The target was a DUF4272 domain-containing protein from the Telluria group.

Target sequence, possibly one domain of the protein: MEYLKSQNEEQLRALGVGVNLHLPCIESLEEVEPRSASDVAKQLVALSYMIRIGYDYPIAEAREGLAQLEILDILGSTAKKILESGELTEQQKIDLTWQAEAAQSLAWALGMTELDHTRPCDEDLADRTPFGEGEREFIQAAQLRPMSEIQQQVDLIYRMHWYAVNCRLVGEACVLNESIIRERRRALDWMYGVAEDWDQVPMDT

Starting nanobody, numbered sequentially along the chain: QVQLQESGGGLVQAGGSLRLSCAASGSSSSIYAITWYRQAPGKQREWVATMLTARNPWYASSVEGRFTLSRDNAKNTVYLQMNSLKPEDTAVYYCNLRRYGEQYWGQGTQVTVSS

Folding the sequences together gives this model.
Amino acid sequence: MEYLKSQNEEQLRALGVGVNLHLPCIESLEEVEPRSASDVAKQLVALSYMIRIGYDYPIAEAREGLAQLEILDILGSTAKKILESGELTEQQKIDLTWQAEAAQSLAWALGMTELDHTRPCDEDLADRTPFGEGEREFIQAAQLRPMSEIQQQVDLIYRMHWYAVNCRLVGEACVLNESIIRERRRALDWMYGVAEDWDQVPMDT
Amino acid sequence: QVQLQESGGGLVQAGGSLRLSCAASGSSSSIYAITWYRQAPGKQREWVATMLTARNPWYASSVEGRFTLSRDNAKNTVYLQMNSLKPEDTAVYYCNLRRYGEQYWGQGTQVTVSS
Repeated sequence: MEYLKSQNEEQLRALGVGVNLHLPCIESLEEVEPRSASDVAKQLVALSYMIRIGYDYPIAEAREGLAQLEILDILGSTAKKILESGELTEQQKIDLTWQAEAAQSLAWALGMTELDHTRPCDEDLADRTPFGEGEREFIQAAQLRPMSEIQQQVDLIYRMHWYAVNCRLVGEACVLNESIIRERRRALDWMYGVAEDWDQVPMDT
Repeated sequence: QVQLQESGGGLVQAGGSLRLSCAASGSSSSIYAITWYRQAPGKQREWVATMLTARNPWYASSVEGRFTLSRDNAKNTVYLQMNSLKPEDTAVYYCNLRRYGEQYWGQGTQVTVSS
């Protein structure tokens, strides 16, 4: 784990991202239970529905689609409440649209795209994720990148998130967008098994 | 900074048609999600239709089958074709571009449908 930490700290310096040497190593693979490729694919498909709700897709139709796919249980508690109530706030709509950045991390882990933390998610990501057709086949065929690559990104995004938060707290400009980093960390931590609920992302300061 | 300009509104008889345009200019950021809203006097703003980057837009039940949303990426323009117009469709129509927590609004274009 110290080698992974050291390598990622070097990468941060190359990106102009400040390094906190006091941040510990992340959990080892023996300390976590990573999600399966099937679970990651289910979550990406479910997010494709939830992101569309943030853009006014009818909630009842989304709930029906997710229920027919039998993947409602992959969702976090906030998403389940939105689907159950049929209502959401303006802030919840904004929050759902930001989950496109979490979807970028899931899609990267499935080998569908690249993950560049200095840029927003792919503009065409929604077109490459099954919606309304082909979801079951996509989930069944899903394969993850090597877990060592996912682990490296979990460690990297943890350190990036600290820096983005620190910049905001001290009032300094940051080369990273804190919201992008936070949403991508949500997906990476969930995939690695350090967060059991999609809504539970540790906030390190 | 993105700016949005609506056009194509006007006065039309019930059963008639109009085509609204929403042209985006400014920042080179791609249009991600374009939404049409409408607001009649004394009423809350109502969602009409959304086009994400996908080809299959979605519509409010009150306009489905009558309104069609389309996009011309070369012109950075989205169109709302409104057919079989009803007096209930009378409103100011707003184009909205959203990407995460940022929103850009047009000034609106008046659509009036007379009996």

All gains, losses and unchanged outcomes reported here, like the structures behind them, were computed rather than measured.

In round 1, Y32R with A54E had no appreciable effect on predicted binding. In the binder's CDR1, Y32 had rested against target Y55, whereas arginine only grazed that ring and the target loop from C121 to E123. Position 54 in CDR2 made little contact with target D127 either way. The starting design remained the incumbent.

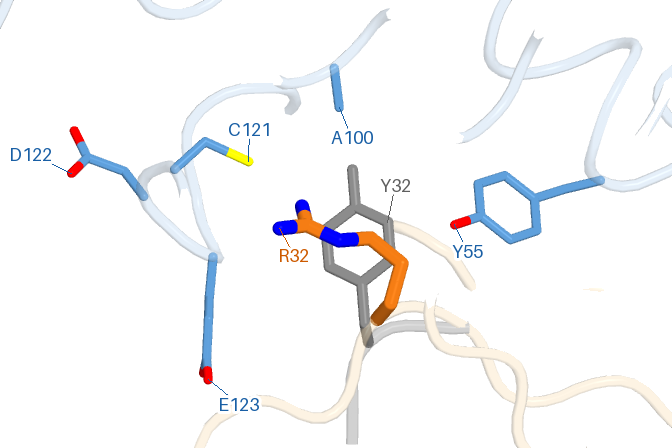
Y32R near target Y55, C121, D122 and E123, with the old side chain gray, the new one orange and target residues blue. Only one of the repeated predictions is pictured each time, with dashes for its possible hydrogen bonds; the discussion ignores those that don't recur across predictions.

In the round 2 binder, W58L with Y100R sharply reduced predicted binding. W58 in CDR2 had lain against target R52, Y55, D56 and Y57 and hydrogen-bonded to the Y55 backbone; leucine reached only Y57. In CDR3, R100 kept the contact with target W98 and formed a salt bridge to E101. The shrunken footprint at 58 seemed the likelier cause, though neither replacement was isolated. Both were dropped.

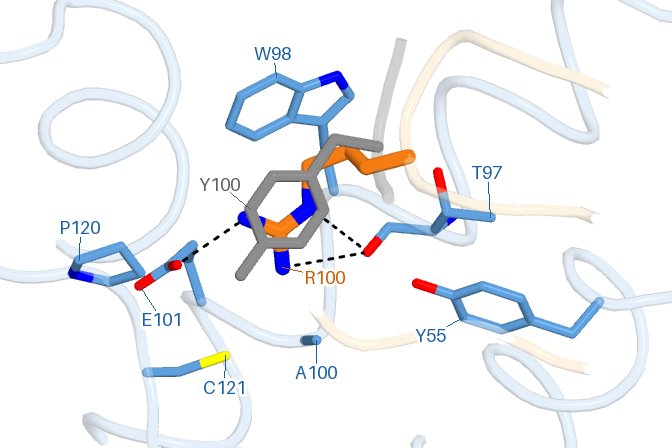
Y100R beside target T97, W98 and E101.

The computed verdict on R98Q with R99H in round 3 was essentially unchanged binding. These CDR3 replacements removed salt bridges to target D56 and E123, respectively, while Q98 still leaned on target Y55. Binder Y32 gained a hydrogen bond to target E123. The bridges appeared dispensable or readily compensated, and the incumbent stayed.

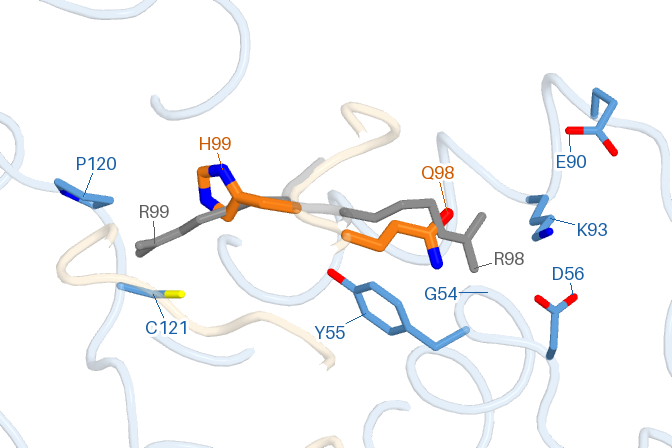
R98Q and R99H with target Y55, D56, E90 and K93.

In round 4, L52W with W58I greatly weakened predicted binding. Both original CDR2 residues had pressed against target Y55. The variant could not be placed reliably, so its contacts were unknown. Adding bulk at one position while removing a broad ring at the other may have spoiled the fit around that tyrosine. Neither replacement was kept.

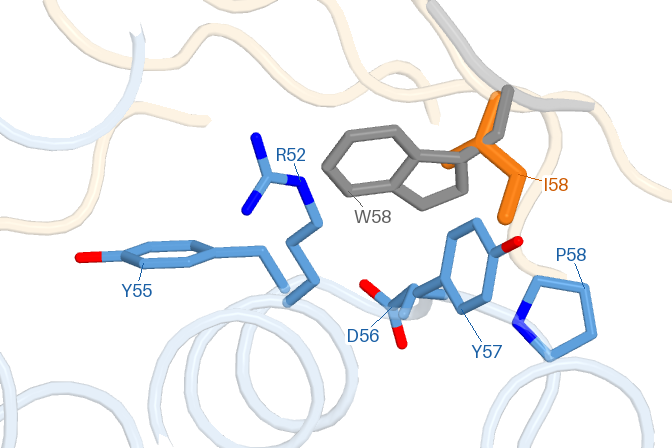
W58I, laid onto the earlier design's pose, near target R52, Y55, D56 and Y57.

In the round 5 binder, T53S with Y100M boosted predicted binding. T53 in CDR2 had simply rested against target D127; the smaller serine hydrogen-bonded to it and touched target A126, which binder L52 now reached too. M100 gave up tyrosine's hydrogen bond to target E101 but lay against target T97 and W98, bonding to T97 through its own backbone. Either site could have supplied the gain, and both replacements entered the incumbent.

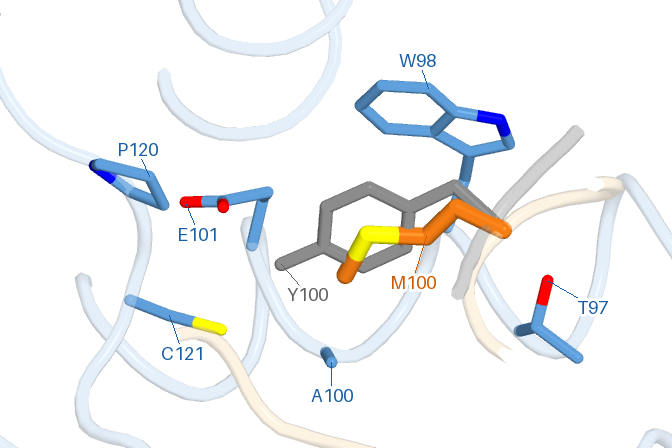
Y100M among target T97, W98 and E101.

For P57I with M100Y in round 6, the verdict was improved binding in the model. The restored tyrosine spanned target T97, W98 and E101 and recovered the hydrogen bond to E101. Binder position 57 had no steady contact before or after, but its neighbor N56 gained hydrogen bonds to target R52 and the A126 backbone. Removing proline may have let CDR2 settle differently, though its share could not be separated. This variant became the incumbent.

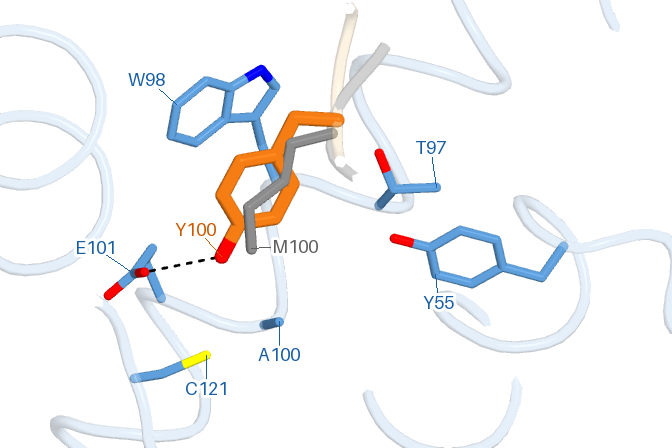
M100Y alongside target T97, W98 and E101.

In round 7, I31L with R55N had little effect on predicted binding. Leucine in CDR1 touched target E123 as isoleucine had. In CDR2, N55 lost arginine's packing against target D127 but kept the hydrogen bond from its own backbone, which plausibly explained the tolerance. The incumbent was retained.

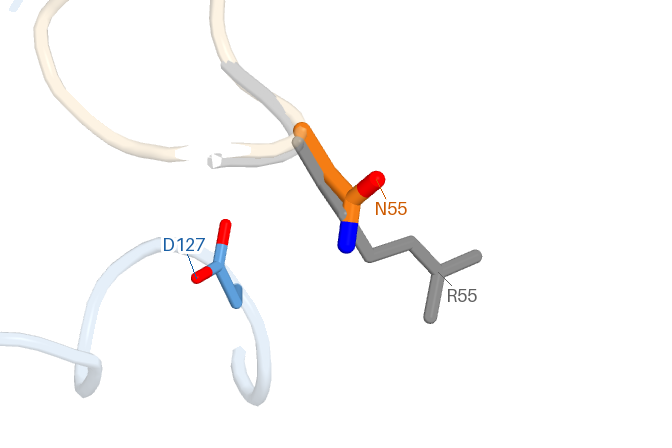
R55N next to target D127.

In the round 8 binder, W58K with Y100N severely reduced expected binding. The replacements removed the ring lying against target R52, Y55 and Y57 and the ring covering target T97, W98 and E101. No dependable bound arrangement emerged, so the loss of both aromatic surfaces was only a plausible explanation. The pair was discarded.

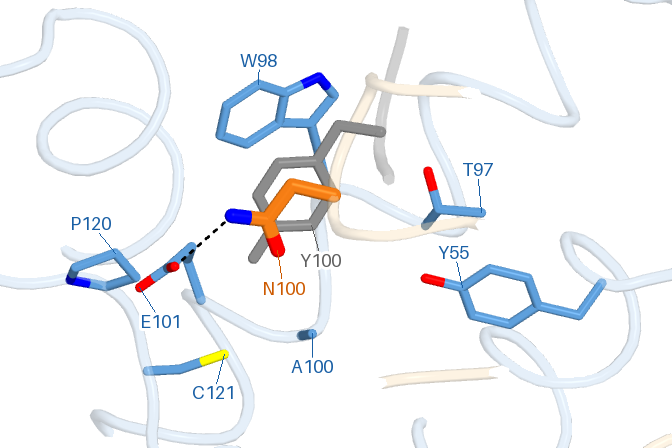
Y100N with target T97, W98 and E101.

The modelled verdict on S30H, T35N and T50Q in round 9 was much reduced binding. H30 in CDR1 spread over target P120, C121 and E123, where serine had only brushed E123. Position 35 remained marginal, and Q50 kept threonine's hydrogen bond to the target Y55 backbone but not its packing. Binder W58 also lost its hold on Y55. Disruption there may have outweighed the new CDR1 contacts, and the incumbent stood.

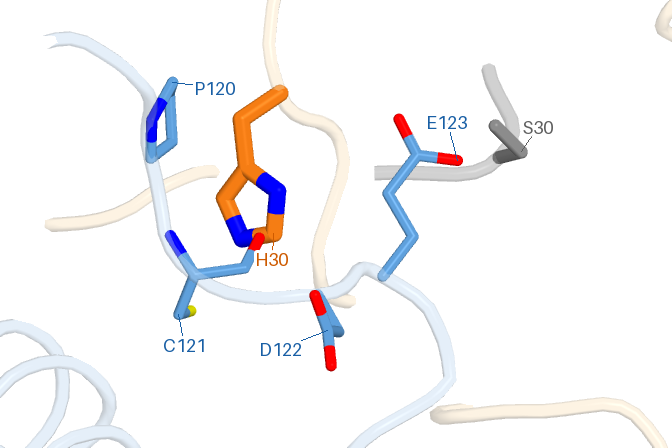
S30H near target P120, C121 and E123, with the old binder laid onto the new pose.

In round 10, S53M with Y100F markedly weakened predicted binding. M53 traded serine's hydrogen bond to target D127 for contact with target E123, and binder R55 and N56 lost hydrogen bonds to target D127 and A126, respectively. F100, lacking the hydroxyl, lost the bond to target E101 but stayed against W98. A loosened CDR2 was a plausible, unisolated cause. Neither replacement went forward.

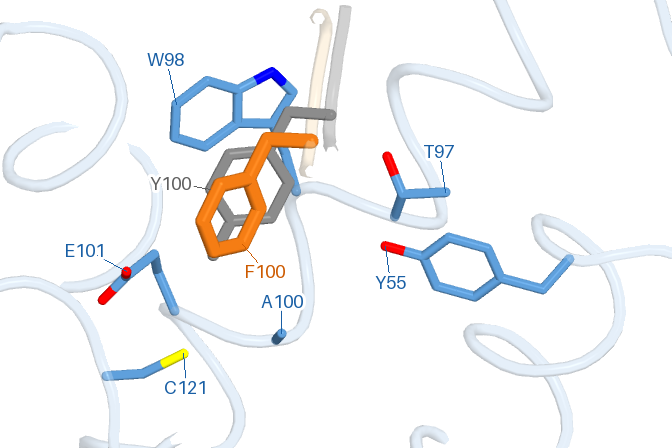
Y100F beside target W98, A100, E101 and C121.

In the round 11 binder, I31S with R55T did not noticeably alter predicted binding. Serine still touched target E123, and T55 hydrogen-bonded to target D127 in place of arginine's backbone bond and packing. Neither position seemed to need a large side chain. The incumbent was unchanged.

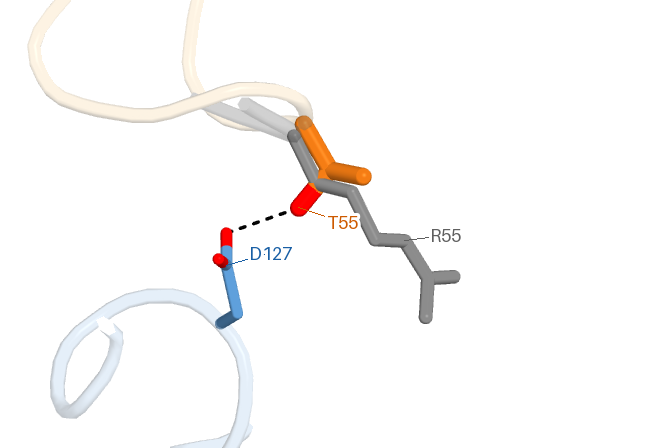
R55T beside target D127.

The verdict on N56H with Y100I in round 12 was a large drop in predicted binding. N56 had hydrogen-bonded to target R52, D127 and the A126 backbone. Histidine kept only the R52 bond and leaned on target F131, while binder R55 let go of target D127. I100 retained packing against target T97 and W98 but lost E101. As in round 10, losses around D127 accompanied the decline, and the variant was set aside.

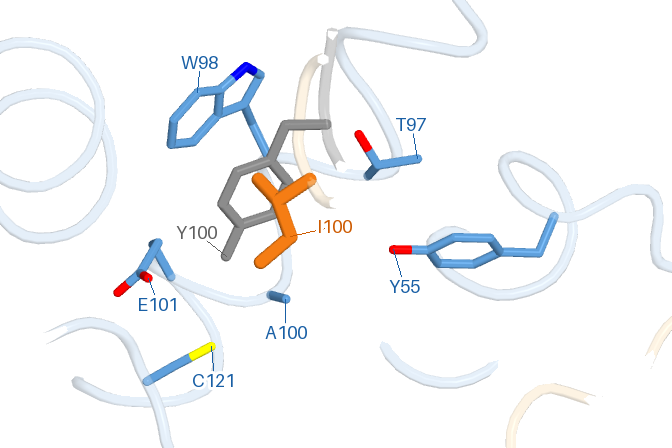
Y100I among target T97, W98, A100 and E101.

In round 13, N56G with Q103K weakened predicted binding. Glycine, having no side chain, surrendered asparagine's hydrogen bonds and barely reached target R52 and D127. In CDR3, K103 turned a glancing contact with target E90 into a salt bridge, which apparently did not make up for that network. Both replacements were dropped.

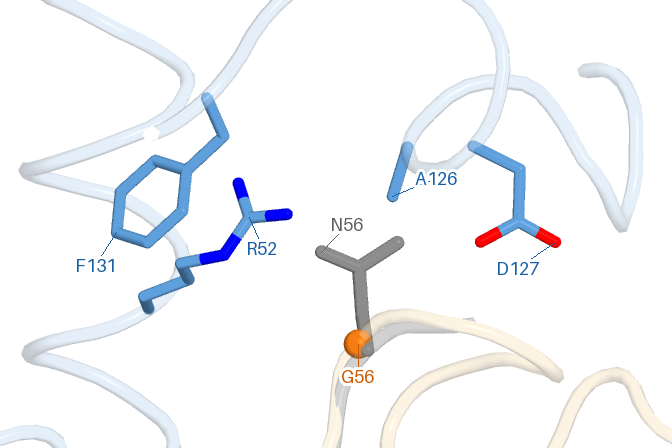
N56G near target R52, A126 and D127.

In the round 14 binder, W58M with Y100H left computed binding about the same. Methionine lost tryptophan's contacts with target Y55 but still spanned target R52 and Y57, a wider reach than leucine's in round 2. Histidine, like tyrosine, set a ring against target W98 and hydrogen-bonded to E101. These partial imitations seemed sufficient, but did not displace the incumbent.

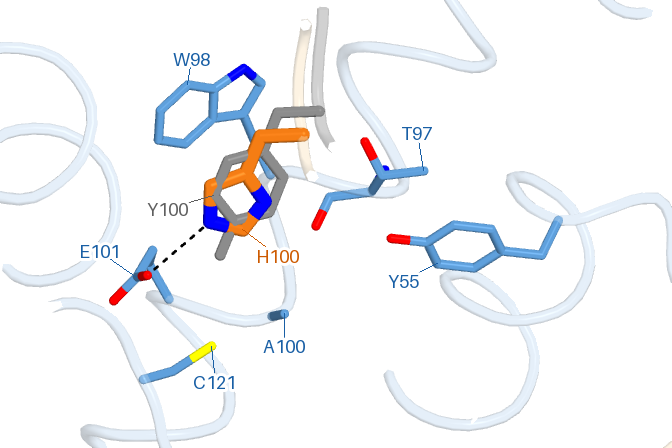
Y100H alongside target T97, W98 and E101.

The predicted verdict on R55T, W58F and Y100F in round 15 was roughly unchanged binding. T55 again bonded to target D127, and F58 covered target R52, Y55 and Y57 without tryptophan's hydrogen bond. F100 touched target W98 and C121 with no bond to E101. That bond thus looked optional, pointing to S53M as the likelier liability in round 10. The incumbent held.

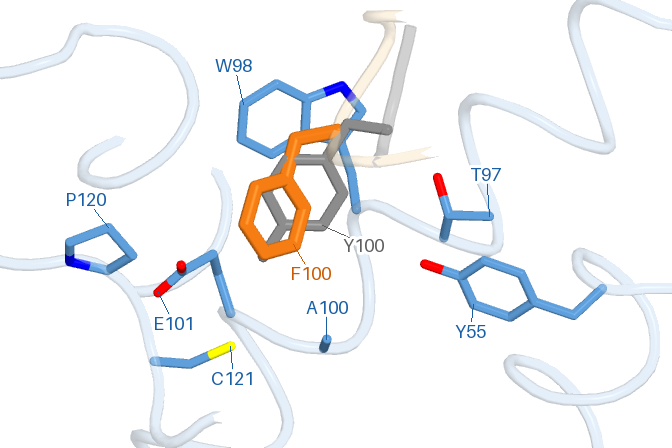
Y100F with target W98, E101 and C121.

In round 16, I31Y, N56T and R98K together improved predicted binding. Position 31 shifted its contact from target E123 to P120, a natural partner for an aromatic ring. T56 gave up asparagine's bonds to target R52 and A126 but engaged target D127 more fully, through backbone and side-chain hydrogen bonds. K98 preserved arginine's contact with target Y55 and salt bridge to D56. The contacts suggested position 31 or 56 as the source without distinguishing them. All three replacements joined the incumbent.

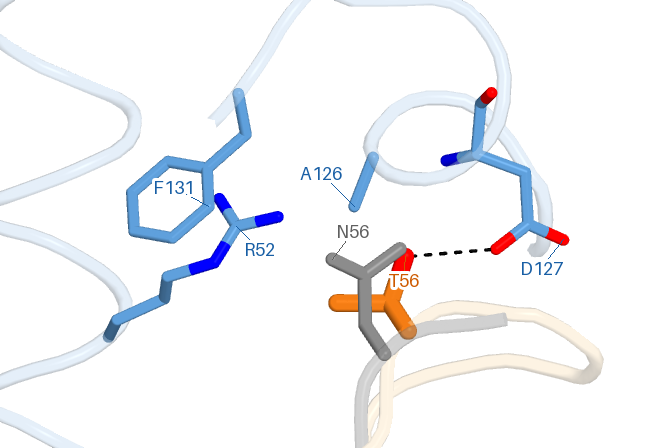
N56T beside target R52, A126 and D127.

In the round 17 binder, W58F with K98R scarcely altered modelled binding. Phenylalanine again matched tryptophan's packing against target R52, Y55 and Y57. R98 exchanged lysine's salt bridge to target D56 for one to E90 and bonded to the target G54 backbone, remaining near the like charge of target K93. The exchange appeared even, and the incumbent stayed.

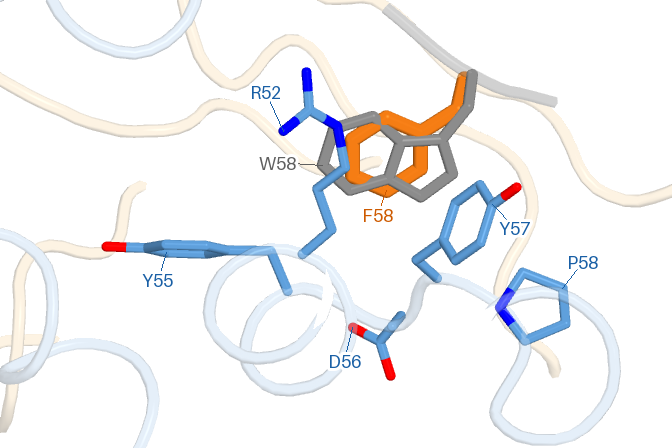
W58F among target R52, Y55 and Y57.

The verdict on T35L with T56K in round 18 was greatly reduced binding in the model. L35 gained packing against target Y55 and D56, where threonine had made little contact. K56, however, lost all of threonine's hydrogen bonds to target D127 and brought a positive charge near target R52, while binder A54 also lost its D127 bond. Repulsion and a broken network were likely contributors, though L35 could not be cleared. The pair was rejected.

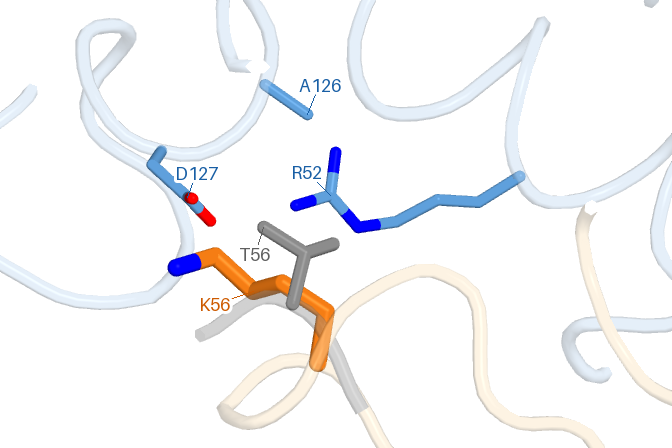
T56K near target R52, A126 and D127.

The best design overall was the round 16 incumbent, which carried I31Y, T53S, N56T, P57I and R98K. It was predicted to bind far better than the start, with a confidently modelled interface.

Final sequence: QVQLQESGGGLVQAGGSLRLSCAASGSSSSYYAITWYRQAPGKQREWVATMLSARTIWYASSVEGRFTLSRDNAKNTVYLQMNSLKPEDTAVYYCNLKRYGEQYWGQGTQVTVSS

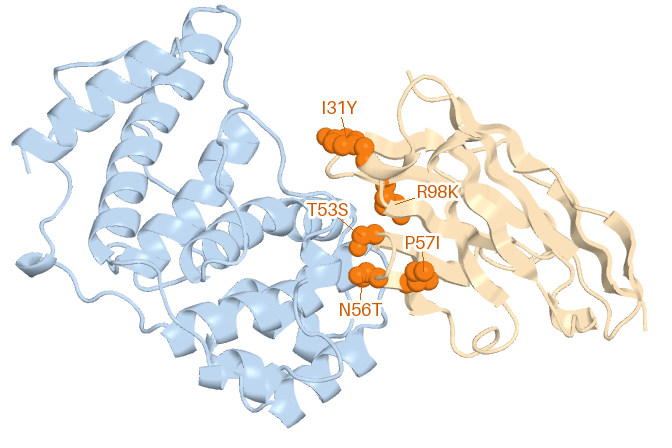
The whole final complex, with the target pale blue, the binder pale orange and side chains that differ from the start as orange spheres.

The predictions favored a binder that held three patches of this target, although the preference at each position was inferred from combined replacements. Around target R52, Y55 and Y57, binder position 58 suited a broad or long hydrophobic side chain: tryptophan, phenylalanine or methionine. Binder A33, T50 and L52 also engaged Y55, while framework Y37 and W47 met target D56. At target A126 and D127, the preference was for small hydrogen-bonding residues, S53 and T56, supported by the intervening CDR2 backbone and accompanied by I57. Against target T97, W98 and E101, position 100 suited tyrosine, with methionine, histidine and phenylalanine tolerated in some combinations.

Binder positions 31, 55 and 98 accepted varied side chains, and added salt bridges did not ensure better predicted binding. The predictions disfavored combinations that put leucine, isoleucine or lysine at 58, methionine at 53, or glycine, histidine or lysine at 56, as well as those that enlarged positions 35, 50 or 52 near target Y55. Above all, they favored preserving the packing around target Y55 while building compact hydrogen bonds to target D127.